# Reading a minibinder's interface with RNA 2',3'-cyclic phosphodiesterase

The binder covers a stretch of strands and flanking loops on RNA 2',3'-cyclic phosphodiesterase from Aquabacterium, a surface that mixes lysines and arginines with polar and hydrophobic side chains. All structures and outcomes here are computed rather than measured, so real binding may differ.

Target sequence: MDGFEPKSTRLYNLFLALMPDEQAASRAQSLAMQLGPTQGVAVKAARTARFHVTLFHVGNFLDEVPADTLRATNVVAQSMVATPFKVAFDEVGSFKGKPGRLPVVLLGAASPGLMQFQAELDHKMKRAGLTQGEHHRQFTPHLTLFYGRSPLQAQAIEPITWQARDFVLIRSIVGEGVYIEEGRWPLQPE

Starting binder, 66 residues: QIDEDDYTLEDLLDMLAKLAASGNSAAKKLYKAFKRAVDSGDDDDDDIIFSRSQLRQILQKIAERQ

Predicted starting complex, target first:
């Protein structure tokens, strides 16, 4: 069947990420629900399903993601060789943002396994030409819980941990709160 | 932590407002959708990052649609 395209214009955000397992997502949700009210924010349950750790920002695309971009990303992802590694967040705090909308994030997960995996992925993606512009972002592993109204003082938490066993390619429909999984690749068994 | 030279969804929103004020219908639609998401806290603001060149390209494409 011919695709019947509606006339709406959409912006897609395409990124590679780790998704927390169920237990870690539930613990992150519990923390978000503890902290949200201190900021006048009611944390929505739907946000829990979108918890993730971004590994690489592929790009933003109007109306469609090019098929060549998806194909090339799959080639890079399939080439990744790594065994599962632990992700462990032991801090919560705020990133910079617009006044009244600051990301409240889990932090402290810069471990050798995670940092090495991300560095290899970043290198391979850039070699494949899968990058947006000339910016070089420092990789700081984080998981956004919600957007707060004022800066949250950085503080230690009981660690939220899981074993990363796969990674995913997500196409977010910006402004609609919808994630579409475009691919998923397992790490190598131990 | 986001690089200070990066552009955010809120930066795009500000620029869309200007295009919408000039009568661009695609910009009006996007502005409305993004504004609603940002105001509701139901967006992924810190994952939506643009380089300067990407932001220009996106805005140019939107401007071309009238």
């Amino acid at each position: 069947m011919d695709g019947f395209e509606p006339k709406s214009t959409r912006l897609y955000n395409l990124f590679l990420a780790l998704m927390p397992d169920e237990q870690a997502a539930s613990r992150a949700q519990s923390l978000a629900m503890q902290l949200g009210p201190t900021q006048g924010v009611a944390v929505k349950a739907a946000r829990t399903a979108r918890f993730h750790v971004t590994l690489f920002h592929v790009g933003n695309f109007l109306d469609e993601v090019p098929a060549d971009t998806l194909r090339a990303t799959n080639v890079v992802a399939q080439s990744m060789v790594a065994t599962p590694f632990k992700v462990a967040f032991d801090e919560v705090g705020s990133f910079k943002g617009k006044p009244g909308r600051l990301p409240v994030v889990l932090l402290g997960a810069a471990s050798p396994g995670l940092m090495q995996f991300q560095a290899e992925l970043d290198h391979k993606m850039k070699r494949a030409g899968l990058t947006q512009g000339e910016h070089h972002r420092q990789f700081t592993p984080h998981l956004t819980l919600f957007y707060g109204r004022s800066p949250l003082q950085a503080q230690a938490i009981e660690p939220i941990t899981w074993q990363a066993r796969d990674f995913v390619l997500i196409r977010s429909i910006v402004g609609e709160g919808v994630y579409i999984e475009e691919g998923r690749w397992p790490l190598q068994p131990e | 932590q986001i690089d200070e030279d990066d552009y955010t969804l809120e930066d795009l929103l500000d620029m869309l407002a200007k295009l919408a004020a000039s009568g661009n219908s695609a910009a009006k639609k996007l502005y409305k959708a993004f504004k609603r998401a940002v105001d509701s806290g139901d967006d992924d603001d810190d994952d939506i990052i643009f380089s300067r060149s990407q932001l220009r390209q996106i805005l140019q494409k939107i401007a071309e649609r009238q």

Between helices 2 and 3, the binder lays an acidic loop near the target's Arg47, Arg50, Arg101 and Tyr147. Helix 2 meets target Val174 and Gly175, while helix 3 runs past target Asn60 and Leu62. Each design is made from, and compared with, the incumbent, the best design so far.

## The acidic loop and its flanking helices

What does A33K/D43E do in helix 2 and the acidic loop?

It scores above the starting design and becomes the incumbent, carrying both mutations forward. Ala33 only grazes target Gly175, whereas Lys33 rests against it and forms a salt bridge with target Glu176, despite the like charge of target Arg10 nearby. Glu43 trades Asp43's links to target Arg47 and Arg101 for contact with target Val174 and backbone-mediated hydrogen bonds to target Arg101 and Gly175. Longer side chains may reach this target loop better, but neither mutation can be credited alone.

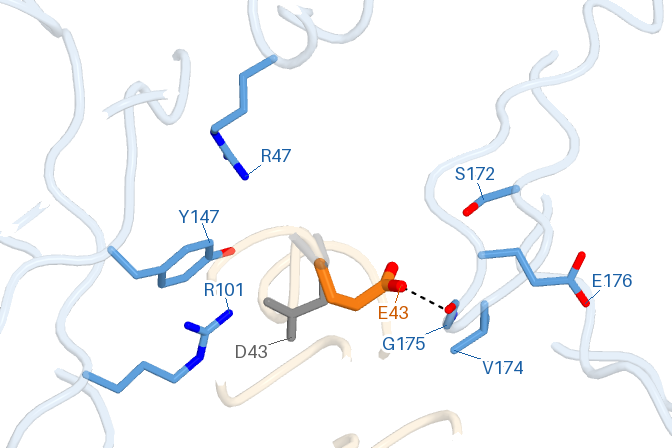
D43E near target Arg47, Arg101, Val174 and Gly175, with the old side chain gray, the new one orange and target residues blue. Only one of the repeated predictions is pictured each time, with dashes for its possible hydrogen bonds; the discussion ignores those that don't recur across predictions.

How does I58D in helix 3 fare?

It is predicted to weaken binding. Ile58 lies against target Asn60 and Leu62; Asp58 keeps only Leu62, and binder Ile49 loses its backbone hydrogen bond to Asn60. A carboxylate is probably costly to shield from water beside a leucine.

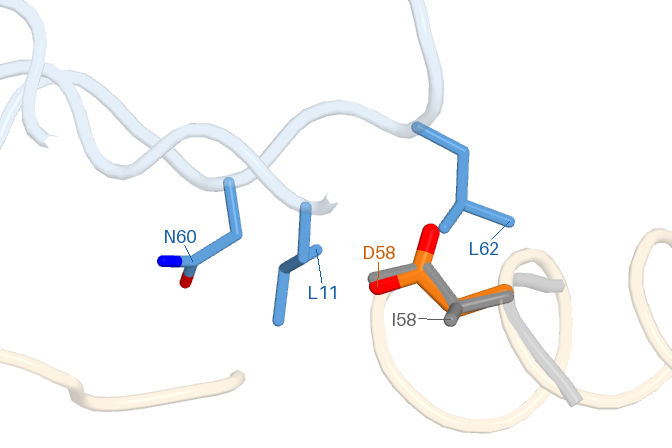
I58D with target Leu11, Asn60 and Leu62.

What follows from A37Q/D45P, in helix 2 and the acidic loop?

The pair scores about level with the incumbent and is not kept. Gln37 adds a hydrogen bond to the backbone of target Gly175. Pro45 stays against target Tyr147 but lacks aspartate's backbone hydrogen bond to it and its salt bridge with target Arg101, which binder Glu10 now engages. Gains and losses may cancel.

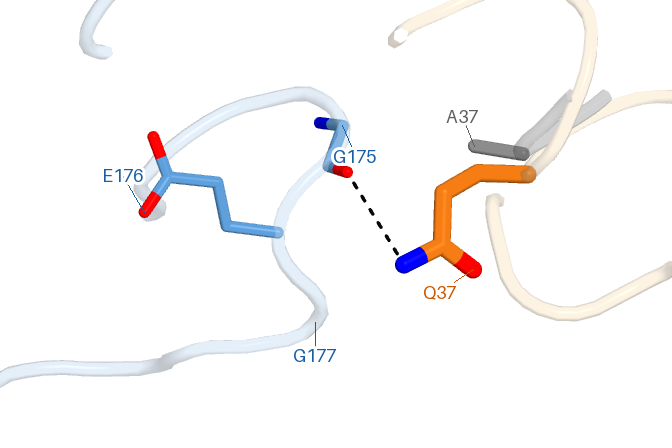
A37Q beside target Gly175, Glu176 and Gly177.

Does L30M in helix 2 make a difference?

It is predicted to be tolerated, leaving the incumbent in place. Both side chains touch target Thr9, so methionine seems to do the same nonpolar job as leucine.

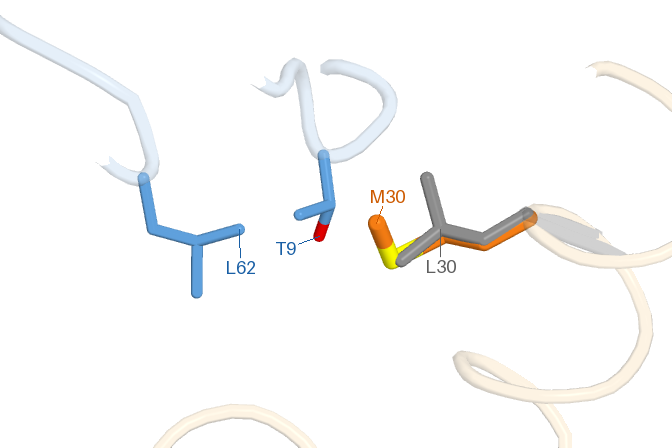
L30M near target Thr9 and Leu62.

What happens with D46E/I49V, both in the loop before helix 3?

The score hardly moves, and the incumbent stays. Glu46 retains hydrogen bonds to target His142 and Thr144 and reaches target Pro103, but loses the side-chain bond to target Tyr147. Val49 gives up contact with target His57, while its backbone bonds to target Gln132 as well as Asn60. Preserving each side chain's character plausibly preserves the fit.

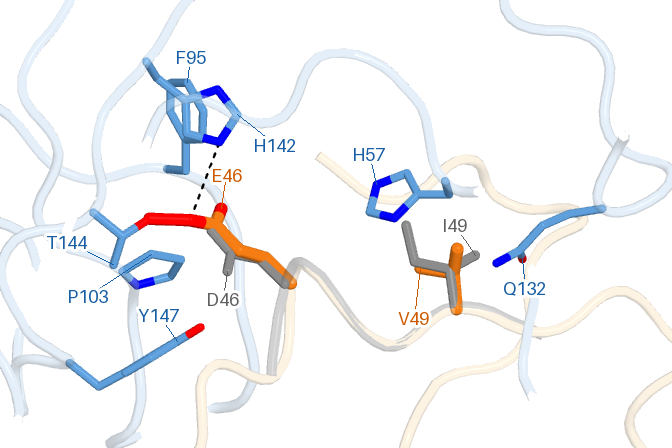
D46E/I49V among target His57, Pro103, Gln132, His142, Thr144 and Tyr147.

## The binder's ends and the acidic loop

What does the charge reversal D6R do in the N-terminal loop?

It is predicted to be neutral and is not retained. Asp6 forms a salt bridge with target Arg137, whereas Arg6 lies against that residue despite their like charges. The bridge apparently contributes little, perhaps because water screens it.

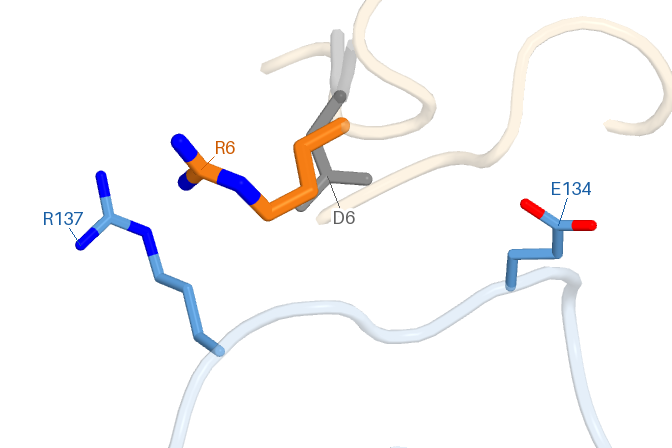
D6R beside target Glu134 and Arg137.

How does E43L/K61A, in the acidic loop and helix 3, compare?

It roughly ties with the incumbent, which stands. Leu43 keeps the backbone hydrogen bond to target Arg101 but loses target Val174 and Gly175, and Ala61 scarcely reaches target Leu62, where lysine rests. Neither original side chain seems essential.

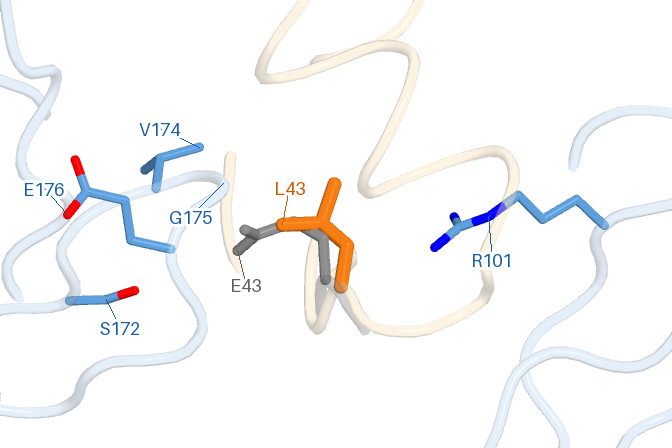
E43L near target Arg101, Val174 and Gly175.

What comes of R65Q at the end of helix 3?

This mutation is predicted to be tolerated but is not adopted. Glutamine keeps the hydrogen bond to target Thr9 and replaces the salt bridge to target Asp63 with a hydrogen bond. A neutral polar partner appears sufficient.

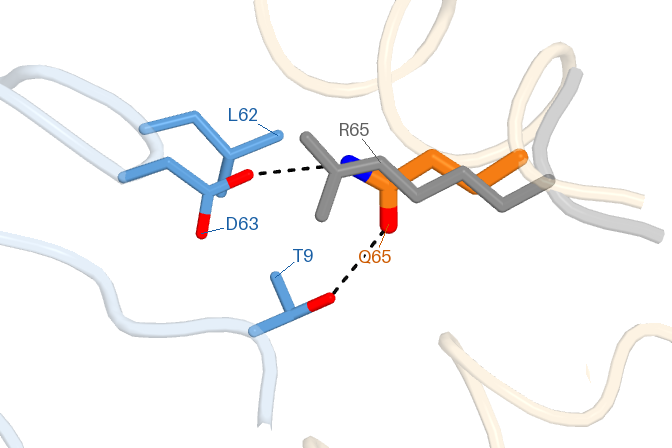
R65Q with target Thr9, Leu62 and Asp63.

What about Q1E/E10D, at the N-terminus and in helix 1?

The design scores much like the incumbent and does not replace it. Gln1 touches target Phe95 and hydrogen-bonds to target Arg137 and His142, while Glu1 only skims the surface. Asp10 keeps the salt bridge to target Lys98 and adds one to target Arg101. Either these changes balance or neither matters much.

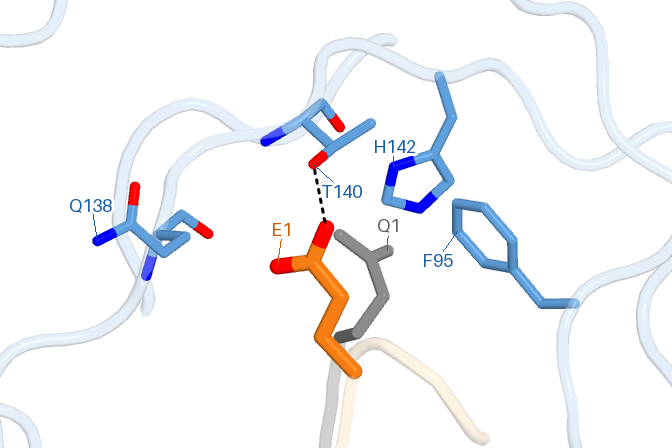
Q1E near target Phe95, Gln138, Thr140 and His142.

## The target's strands and neighboring loops

How does L12W/I49Y, in helix 1 and the loop before helix 3, turn out?

It scores far below the incumbent. Trp12 presses on target Leu11, which Leu12 hardly reaches, and Tyr49 keeps target His57 but loses the backbone hydrogen bond to target Asn60. The binder shifts, and its Asp6, Leu9 and Glu10 lose contacts. Aromatic bulk may disturb the fit, though either mutation could be responsible.

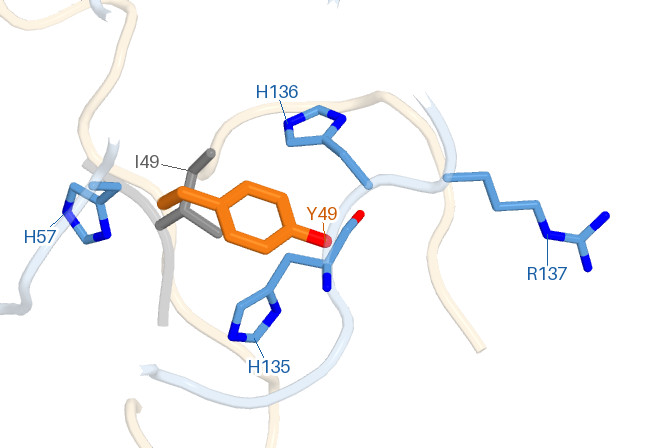
I49Y with target His57, His135, His136 and Arg137.

What is the effect of A37L in helix 2?

It is predicted to be damaging. Alanine sits against target Gly175; leucine loses that contact and merely brushes target Arg101, while binder Asp44 loses its hydrogen bond to target Tyr179. Since glutamine keeps the Gly175 contact, leucine's branched, nonpolar shape is a likelier cause than size alone.

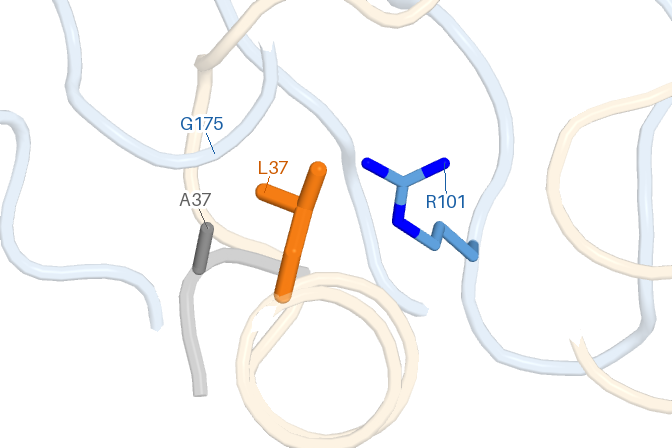
A37L near target Arg101 and Gly175.

Where does Q1H at the N-terminus leave the design?

It stays about even with the incumbent and is not kept. His1 makes no lasting contact, giving up glutamine's links to target Phe95, Arg137 and His142. Together with the Glu1 design, this suggests that the terminus contributes little.

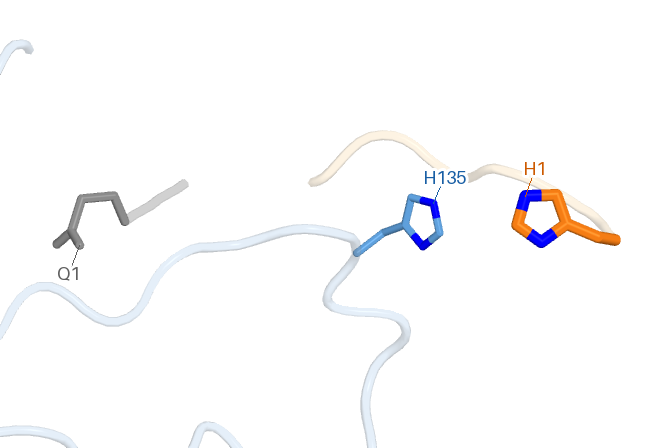
Q1H near target His135, with the old binder laid onto the new pose.

How does Q54Y in helix 3 perform?

Binding is predicted to weaken. Like glutamine, tyrosine touches target Asn60, but it hydrogen-bonds to that residue's backbone instead of its side chain. It also meets target Gln132, while binder Ile58 loses contact with Asn60. The rigid ring may crowd this polar site.

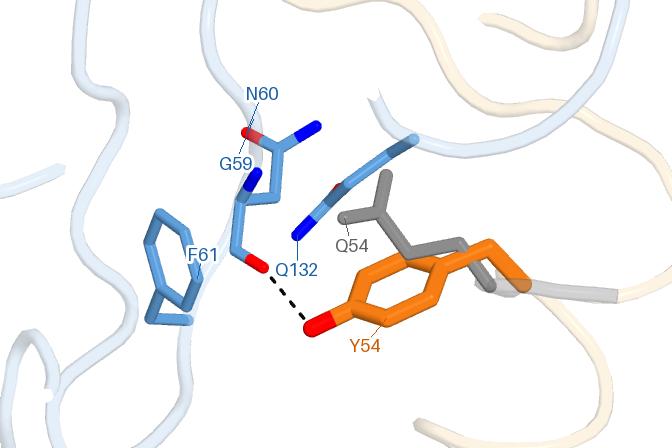
Q54Y among target Gly59, Asn60, Phe61 and Gln132.

What results from L12Q/I48V, in helix 1 and the loop before helix 3?

The pair is predicted to be severely damaging. Direct contacts explain little: Gln12 grazes target Leu11 as leucine does, and Val48 still meets target Asn13 and Val174. Elsewhere, binder Ile49 loses target His57 and binder Lys61 loses target Leu62. Both large drops involve replacing Leu12, which may support the binder's own fold, but neither design isolates it.

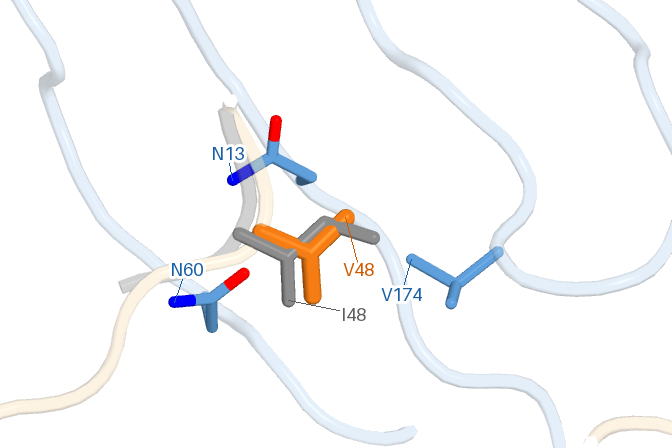
I48V beside target Asn13, Asn60 and Val174.

## Around the target's Arg137, Tyr147 and Asn60

What does D3I do in the N-terminal loop?

It leaves the score essentially unchanged, and the incumbent remains. Both side chains make only glancing contact with target Arg137, so there is probably little to gain or lose.

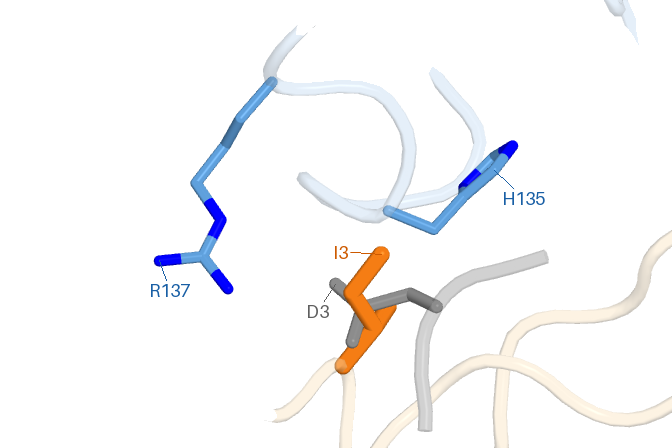
D3I near target His135 and Arg137.

How does D45P in the acidic loop fare on its own?

It is predicted to strengthen binding and joins A33K/D43E in the new incumbent. Proline stays against target Tyr147 while giving up the backbone hydrogen bond to it and the salt bridge to target Arg101. Binder Glu10 and Asp39 now pair with Arg101, and binder Asp44 settles against Tyr147, although binder Val38 and Glu43 lose contacts. Proline may stiffen the loop in a useful shape. The level result for A37Q/D45P suggests that Gln37 offsets this benefit.

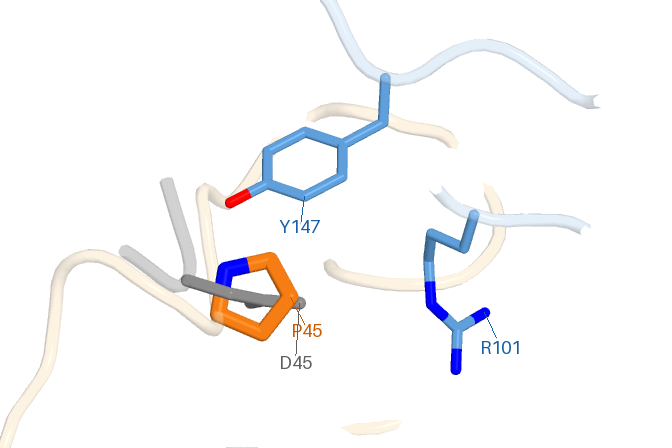
D45P with target Arg101 and Tyr147.

What does Q54E change in helix 3?

It is predicted to be tolerated, without displacing the new incumbent. Glutamate keeps the hydrogen bonds to the backbone and side chain of target Asn60, losing target Gln132 but touching target Gly59. Set beside tyrosine, this suggests that a slender polar shape matters more than charge.

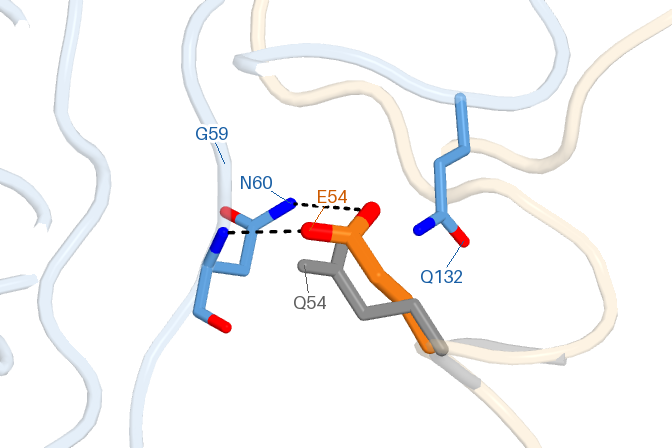
Q54E beside target Gly59, Asn60 and Gln132.

## The whole interface

The best design is A33K/D43E/D45P, which scores far above the start and has a confidently predicted interface.

Final binder: QIDEDDYTLEDLLDMLAKLAASGNSAAKKLYKKFKRAVDSGDEDPDDIIFSRSQLRQILQKIAERQ

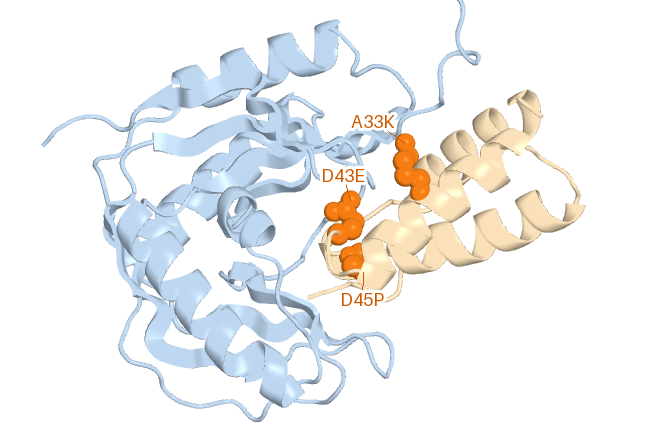
The final complex, with the target pale blue, the binder pale orange and the side chains changed by A33K/D43E/D45P as orange spheres.

The predictions favor an acidic binder loop facing the target's Lys44, Arg47 and Arg50, with Pro45 against target Tyr147 and acids at binder positions 10 and 39 meeting target Arg101. Beside target Gly175 and Glu176, they favor small Ala37 and the jointly introduced Lys33 and Glu43. Around target Asn60 and Leu62, they favor hydrophobic Ile58, glutamine or glutamate at binder position 54, and isoleucine or valine at 49 with its backbone hydrogen bond intact. Binder Phe34 and Phe50 cover target Leu11, though neither is tested.

The predictions disfavor aspartate at binder position 58, tyrosine at 54 and leucine at 37. On evidence from paired mutations only, they also favor keeping Leu12 and Ile48 and avoiding tyrosine at 49. Binder positions 1, 3, 6, 30, 61 and 65 appear more forgiving, accepting the substitutions tried with little predicted change.